Student: The target is a copper chaperone from Desulfurella, possibly one domain of it: MRVYVSGMSCQHCKIAVEKAFLAIEGVESVNVNLEDAYADVILKSKVEDKKFSDALVDTAYEVVKIEK

The starting antibody Fv is: VH: QVQLVQSGAEVKKPGASVKVSCKASGYSIANSVIHWVRQAPGQGLEWMGYIDARVGYAKYHQNFKDRVTMTRDTSISTAYMELSRLRSDDTAVYYCARPDPDNPDSDGFAYWGQGTTVTVSS VL: DIVMSQSPSSLSASVGDRVTITCKSSQSLDFEEFGGSLLAWYQQKPGKSPKLLIYWASTRLSGVPDRFSGSGSGTDFTLTISSLQPEDFATYYCQQSLSLYTFGQGTKLEIK

A model of the two together, with the target as the first chain:
């Protein structure tokens, strides 16, 4: 699945989003494309889309859309 | 060379709106996050929010979210900040700013516009 | 918001003096993955835009004189000017970028 995220302008931003999404139960791997503003997410079990938005609460980042 | 050039000074009455522009030259804003920061006379710097030109999405500081709109037009490499329902305490210099596009490790605001003075008086 | 507190609010110094400005955050700014802190320092002269001096607490931006240095980690940070020059008269701001963006209230440096 591909999760578009606003507010990532630096390498630290990429790592912060990768860590936040990796902490979600059922997420296997996360790879952020900084230039195109998305995270490619591989799941090992079903995860509700809302979990990704919830993981970024209180951060500068926002989930904009999810493509499956 | 990266430059951010802002629109000129504005004088407004309370209750009006102001729209400030920030034009990038030396690069396109299409792959950038543009931040807006204001400074009231004799005061410090206050972050207002950003527009992420890649996805056309803006995020606002809680203090401004009901009155501010940040947008962009990538075809002319320009970001905009519009503040509505102006009050006298919105009198400030408004800056656009961004990180260095050539240093992805840096998250400091390496490039700033020259500032736009907005005066709100009755 | 992470609160950023600077001290002193203002100070006077002579050309050639060593000047130290401090910045304290309400929570740690350390970003463990690359061993740095998400803290920047800016200089602002009257009527001008802020100018980035230092990011990552201690990394000097290209073109910034080496008399400017930053140090610190966790919640406590300093900006040092090792030999004050007349052009260093300005207000200095720290800024965190760990959780949104917050500036310190500024430190006004006046030359005696």
């Amino acid at each position: 699945m591909r999760v578009y995220v606003s507010g990532m302008s630096c390498q630290h931003c990429k790592i912060a989003v990768e860590k936040a999404f990796l902490a979600i139960e059922g997420v296997e791997s996360v790879n952020v494309n900084l230039e195109d503003a998305y995270a490619d997410v591989i799941l090992k079990s079903k995860v509700e889309d809302k979990k990704f938005s919830d993981a970024l609460v209180d951060t500068a980042y926002e989930v904009v859309k999810i493509e499956k | 060379q990266v430059q951010l050039v802002q629109s000129g000074a504005e004088v407004k009455k309370p209750g009006a709106s102001v729209k400030v522009s920030c034009k990038a030259s030396g690069y396109s804003i299409a792959n950038s996050v543009i931040h807006w920061v204001r400074q009231a006379p004799g005061q410090g710097l206050e972050w207002m929010g950003y527009i992420d030109a890649r996805v056309g999405y803006a995020k606002y500081h809680q203090n401004f979210k009901d009155r501010v709109t940040m947008t962009r037009d990538t075809s002319i490499s320009t970001a905009y900040m519009e503040l509505s329902r102006l009050r006298s305490d919105d009198t400030a210099v408004y800056y656009c700013a961004r990180p260095d596009p050539d240093n992805p490790d840096s998250d400091g605001f390496a490039y700033w516009g020259q500032g736009t003075t907005v005066t709100v008086s009755s | 918001d992470i609160v950023m507190s600077q001290s002193p609010s203002s100070l006077s110094a002579s050309v050639g003096d060593r000047v130290t400005i401090t910045c304290k955050s309400s929570q740690s700014l350390d970003f463990e993955e690359f061993g740095g802190s998400l803290l920047a320092w800016y200089q602002q002269k009257p009527g001008k835009s802020p100018k980035l001096l230092i990011y990552w607490a201690s990394t000097r931006l290209s073109g910034v004189p080496d008399r400017f240095s930053g140090s610190g980690s966790g919640t406590d940070f300093t900006l040092t000017i090792s030999s004050l020059q007349p052009e260093d008269f300005a207000t200095y701001y720290c800024q965190q970028s760990l959780s949104l963006y917050t500036f310190g209230q500024g430190t006004k440096l006046e030359i005696k």

Where do they meet?

Tutor: Heavy CDR2 covers the target's strand residues S6, E62 and V64 and the loop around G7, while light CDR1 meets the helix carrying H12, I15 and K19. Antibody residues are labelled heavy or light and numbered sequentially along each chain; the rest are the target's. Every structure and binding outcome here is computed, not measured.

Student: The start is our first template. Heavy N31 grazes E35, and heavy Y50 hydrogen-bonds to S6 and the backbones of S6, G7 and A60. Would heavy N31H with heavy Y50T outcompete it?

Tutor: No, it is predicted to lose. Heavy H31 bonds to the E35 backbone, but heavy T50 makes no lasting contact. Losing tyrosine's network is the likely cost, though the substitutions aren't separated.

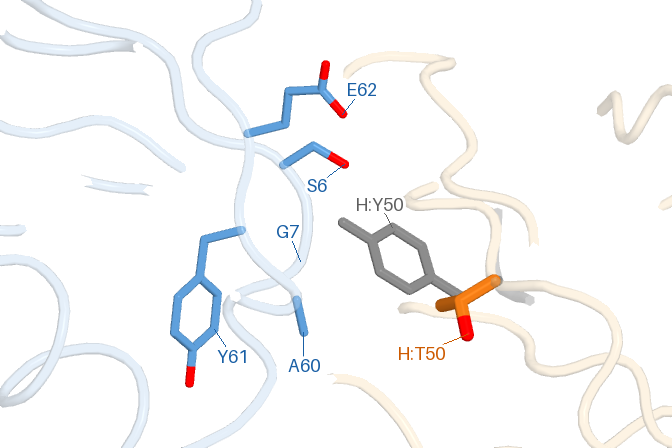
Heavy Y50T, old side chain gray and new orange, with target S6, G7 and A60 in blue. The close-ups each come from a single predicted structure, whose polar contacts are dashed; some don't hold up in repeat predictions, and the text doesn't count them.

Student: Up, down or flat: how does heavy Y50Q alone, replacing that same network, affect binding?

Tutor: Down, in the prediction. Glutamine keeps only the A60 backbone bond, and light F34 loses Q11 and I15. Glutamine probably cannot span the site as tyrosine does.

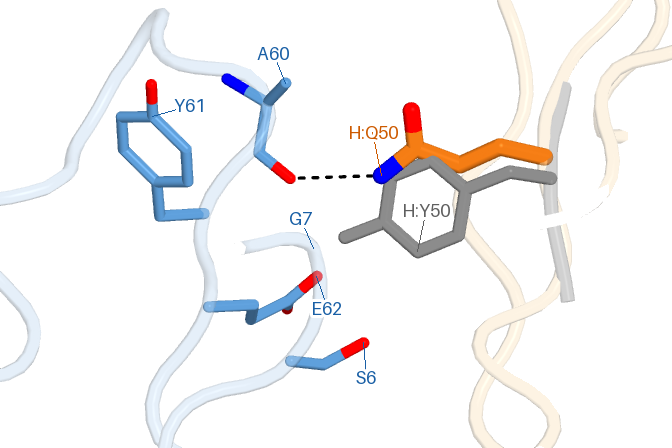
Heavy Y50Q beside target S6, G7 and A60.

Student: Heavy D52 touches S6 and bonds to the G7 backbone; light S99 bonds to the D58 backbone. How does heavy D52N with light S99E affect the thermodynamic favourability of binding?

Tutor: It is predicted to fall sharply. The pose shifts, heavy N52 bonds to target L34's backbone instead, and light E99 only brushes D58 and T59. Either lost anchor could be responsible.

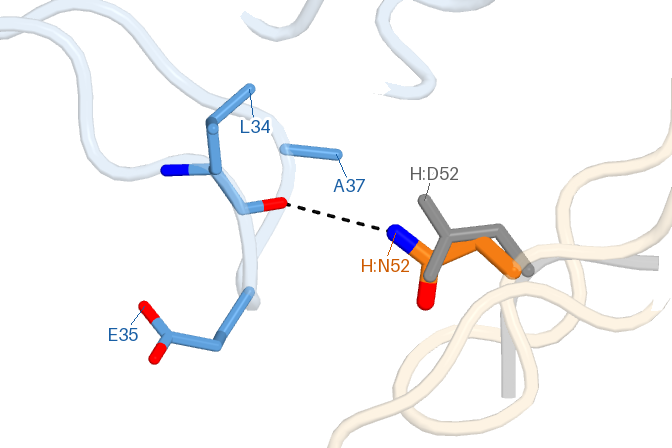
Heavy D52N near target L34, E35 and A37, with the old binder overlaid on the new pose.

Student: Heavy R54 bonds to the backbones of target M8 and L34 and rests against A37. Would heavy R54Y be an upgrade?

Tutor: No, a predicted downgrade. Tyrosine lies against D36 and A37, which apparently cannot repay the lost backbone bonds.

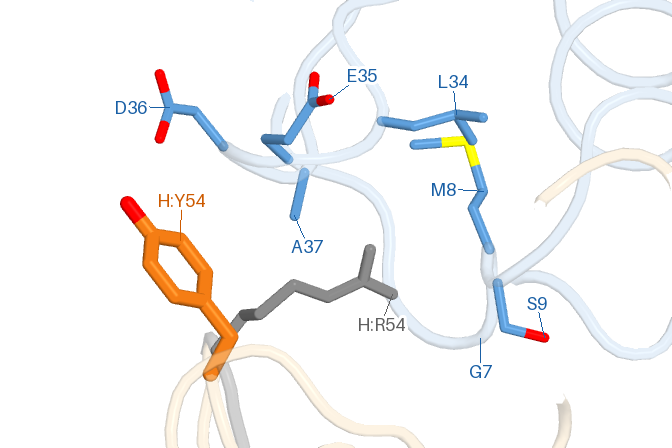
Heavy R54Y among target M8, L34, D36 and A37.

Student: Heavy Y57 sits against S6, E62 and V64. How does heavy Y57H compare with the template?

Tutor: It is expected to outperform it, and becomes the template. Histidine still touches S6 and V64 and now hydrogen-bonds to E62, so the smaller ring probably places a donor better for that carboxylate.

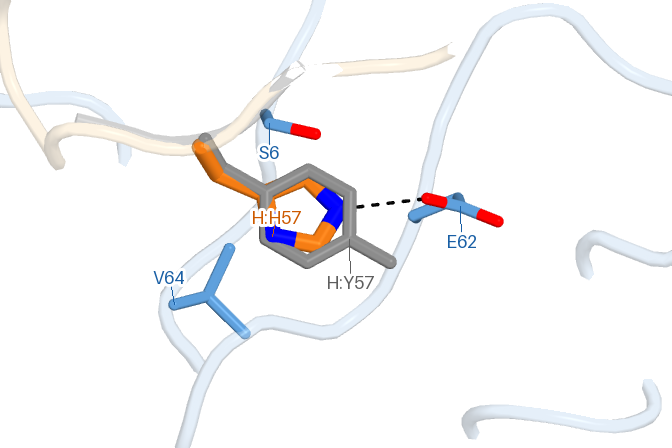
Heavy Y57H beside target S6, E62 and V64.

Student: Would heavy R54D, replacing the arginine bonded to target M8 and L34, outcompete this template?

Tutor: No, it is predicted to lose badly. Aspartate only skims E35, D36 and A37. It cannot donate to backbone carbonyls, and the acidic neighbours probably repel it.

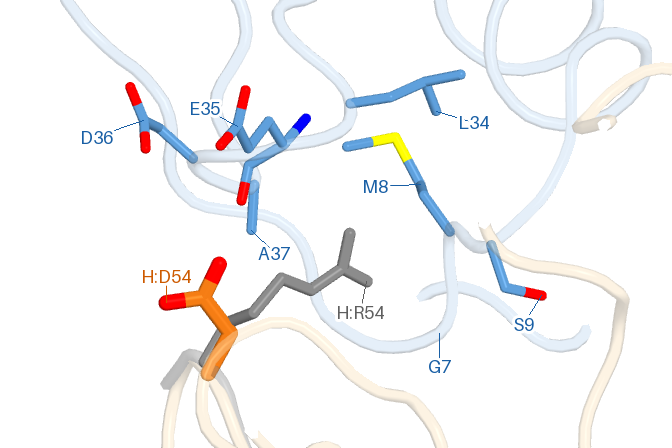
Heavy R54D near target E35, D36 and A37.

Student: Up, down or flat for heavy D52K, where aspartate meets S6 and G7?

Tutor: Predicted binding goes far down. No reliable pose emerges, so new contacts are unknown. A long, positive side chain may not fit here.

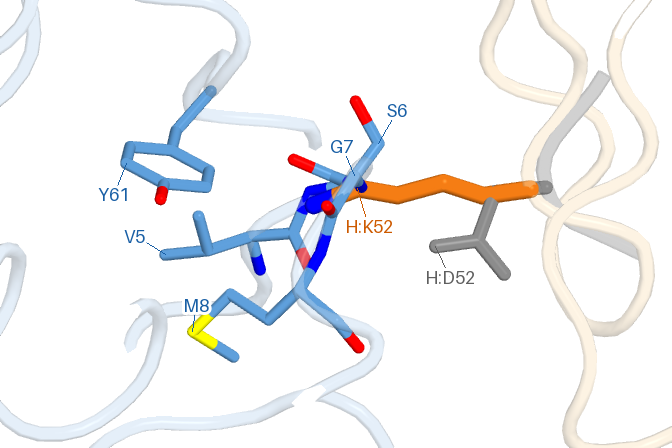
Heavy D52K overlaid on the earlier pose, near target S6, G7 and M8.

Student: Heavy S106 just brushes C10. What does heavy S106G do to the favourability of binding?

Tutor: It is essentially unaffected in the model, so the template stays. Glycine brushes C10 too, suggesting the hydroxyl contributes little.

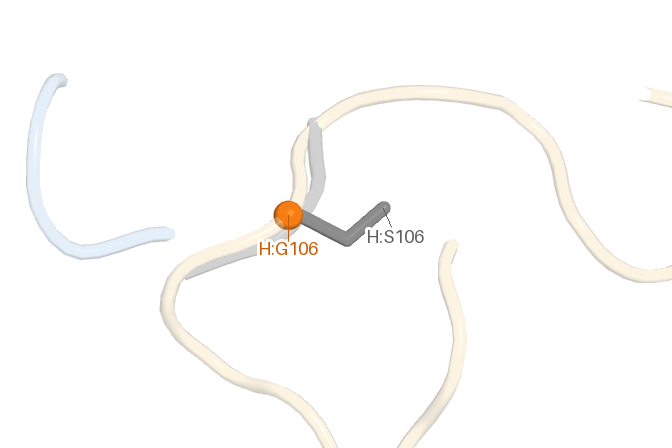
Heavy S106G, with no target residue close enough to draw.

Student: Heavy V55 touches S6 and V64, and heavy D52 holds S6 and G7. Suppose we swap in heavy D52E and heavy V55Y. An upgrade?

Tutor: No, a large predicted downgrade. Glutamate keeps aspartate's contacts, and tyrosine touches Y4, A37 and V64 and bonds to the D36 backbone. But heavy R54 trades target M8, L34 and A37 for E35 and D36. Extra bulk from either substitution may displace it.

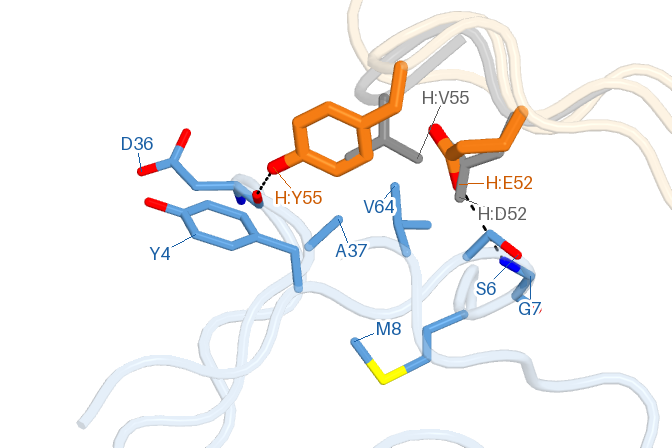
Heavy V55Y and heavy D52E among target Y4, S6, G7, D36 and V64.

Student: Heavy G56 has no stable contact, and light F34 currently touches H12. How does heavy G56D with light F34L compare?

Tutor: It is predicted to outperform the template, and both substitutions carry forward. Light L34 touches H12 and I15, while heavy D56 stays off the target. Leucine may suit the helix better, or aspartate may steady its own loop; neither can take sole credit.

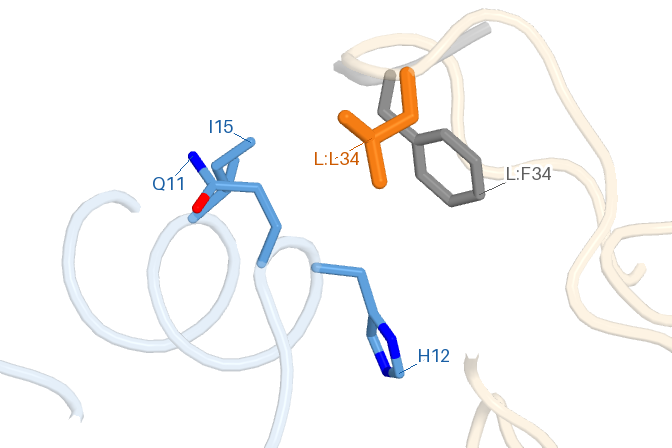
Light F34L beside target Q11, H12 and I15.

Student: Light L34 now meets that helix, and heavy R54 retains its backbone bonds. Would heavy R54Y with light L34P outcompete the template?

Tutor: No, it is expected to lose heavily. Tyrosine bonds to D36 and touches A37, while proline loses the helix. Heavy R54Y alone costs less on the starting template, suggesting proline adds harm.

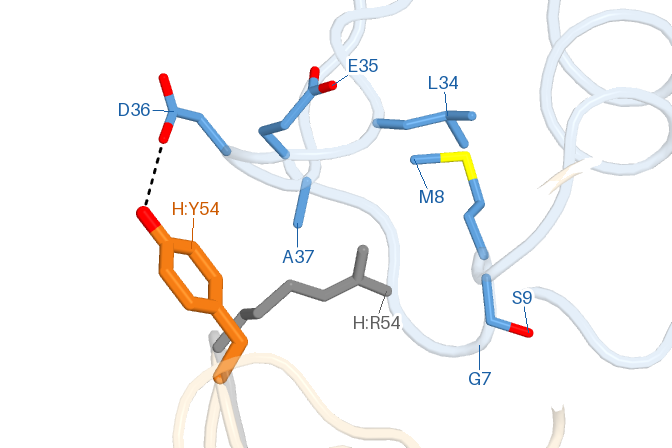
Heavy R54Y near target M8, L34, D36 and A37.

Student: Light F31 lies against H12, I15 and A16. Up, down or flat for light F31T?

Tutor: Flat, by prediction, and the template keeps phenylalanine. Threonine has no lasting contact, but light E32 gains a salt bridge to K19, which may compensate.

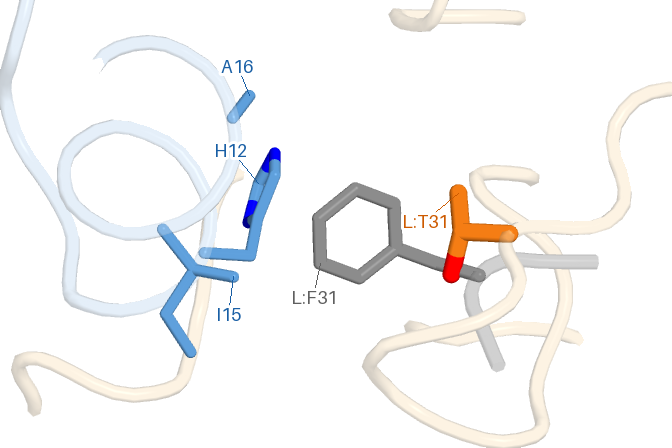
Light F31T beside target H12, I15 and A16.

Student: Light Y101 grazes A60, and heavy R54 holds target M8 and L34. How does favourability respond to heavy R54Q with light Y101M?

Tutor: It goes down in the model. Glutamine bonds to the E35 and D36 backbones instead, and methionine makes no stable contact. Losing arginine is the likelier cause, given the other variants there, though it isn't isolated.

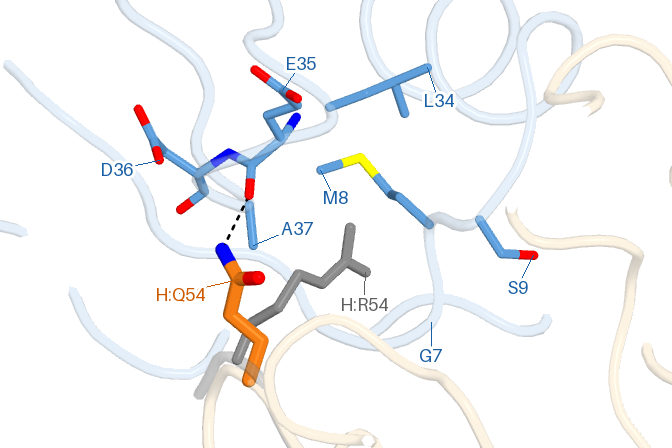
Heavy R54Q among target M8, L34, E35 and D36.

Student: Heavy H57 touches S6 and V64 and bonds to E62. Would heavy H57I be an upgrade?

Tutor: No, a steep predicted downgrade. Isoleucine keeps the packing but cannot bond to E62, supporting the idea that this bond is histidine's advantage. Heavy V55 also loses contact with Y4.

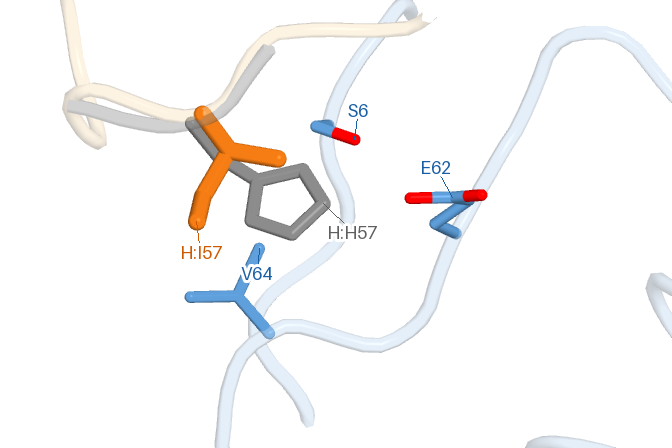
Heavy H57I beside target S6, E62 and V64.

Student: Evaluate heavy Y50W, replacing the tyrosine bonded to S6, G7 and A60.

Tutor: It is expected to underperform the template by far. Tryptophan rests against S6 and G7 but makes none of those bonds. An aromatic ring apparently isn't enough without the hydroxyl.

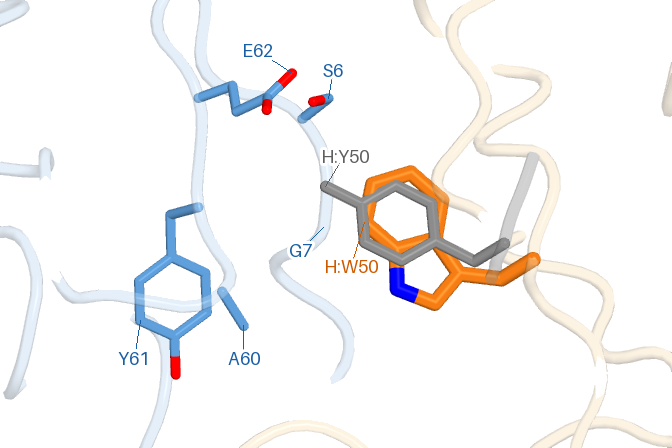
Heavy Y50W beside target S6, G7 and A60.

Student: Light G36 has no lasting target contact. Would light G36V outcompete the template?

Tutor: Yes, the prediction says it would, and it is kept. Valine makes no lasting contact either, and heavy V33 loses S9, so the contacts don't explain the gain. Replacing glycine might stiffen the loop.

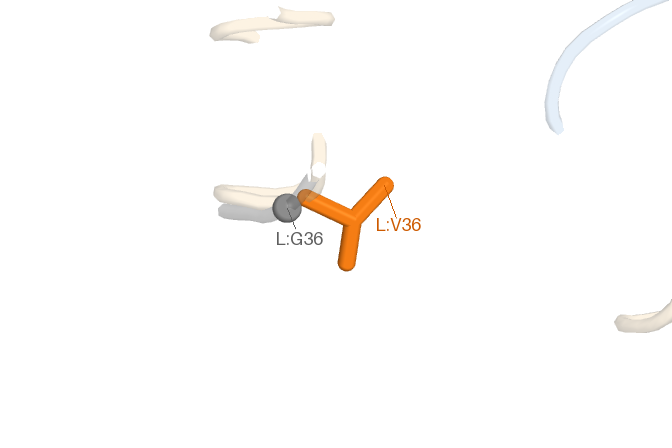
Light G36V, with no target residue close enough to draw.

Student: Which variant is best overall?

Tutor: The one carrying heavy G56D, heavy Y57H, light F34L and light G36V. It ranks far above the start, with a confidently predicted interface: VH: QVQLVQSGAEVKKPGASVKVSCKASGYSIANSVIHWVRQAPGQGLEWMGYIDARVDHAKYHQNFKDRVTMTRDTSISTAYMELSRLRSDDTAVYYCARPDPDNPDSDGFAYWGQGTTVTVSS VL: DIVMSQSPSSLSASVGDRVTITCKSSQSLDFEELGVSLLAWYQQKPGKSPKLLIYWASTRLSGVPDRFSGSGSGTDFTLTISSLQPEDFATYYCQQSLSLYTFGQGTKLEIK

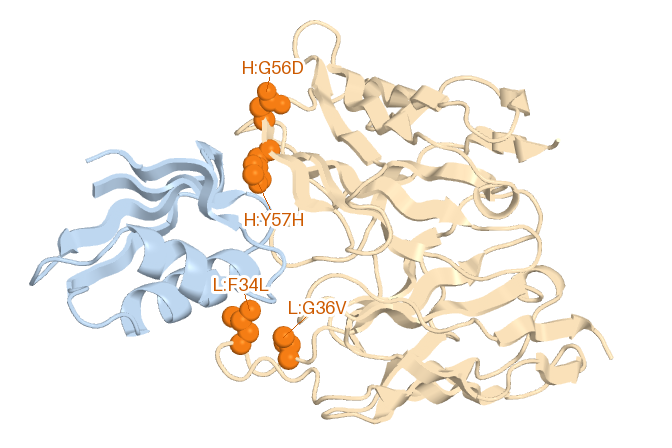
The final complex, target pale blue and binder pale orange, with side chains that differ from the start as orange spheres.

Student: So what does this target want from a binder?

Tutor: The predictions favour precisely placed hydrogen bonds from heavy CDR2, many to the target's backbone. That means tyrosine at heavy 50 for S6, G7 and A60, a short aspartate at heavy 52 for G7, arginine at heavy 54 for target M8 and L34, and histidine at heavy 57 for E62.

Light CDR1 looks more forgiving, since light 31 tolerates threonine. Valine is favoured at light 36, as is leucine at light 34 against H12 and I15, at least alongside heavy D56.

The predictions argue against trading the central hydrogen bonds for packing alone, or reversing the charge at heavy 52 or 54. On the weaker evidence of paired substitutions, they also disfavour extra bulk at heavy 52 and 55, and proline at light 34.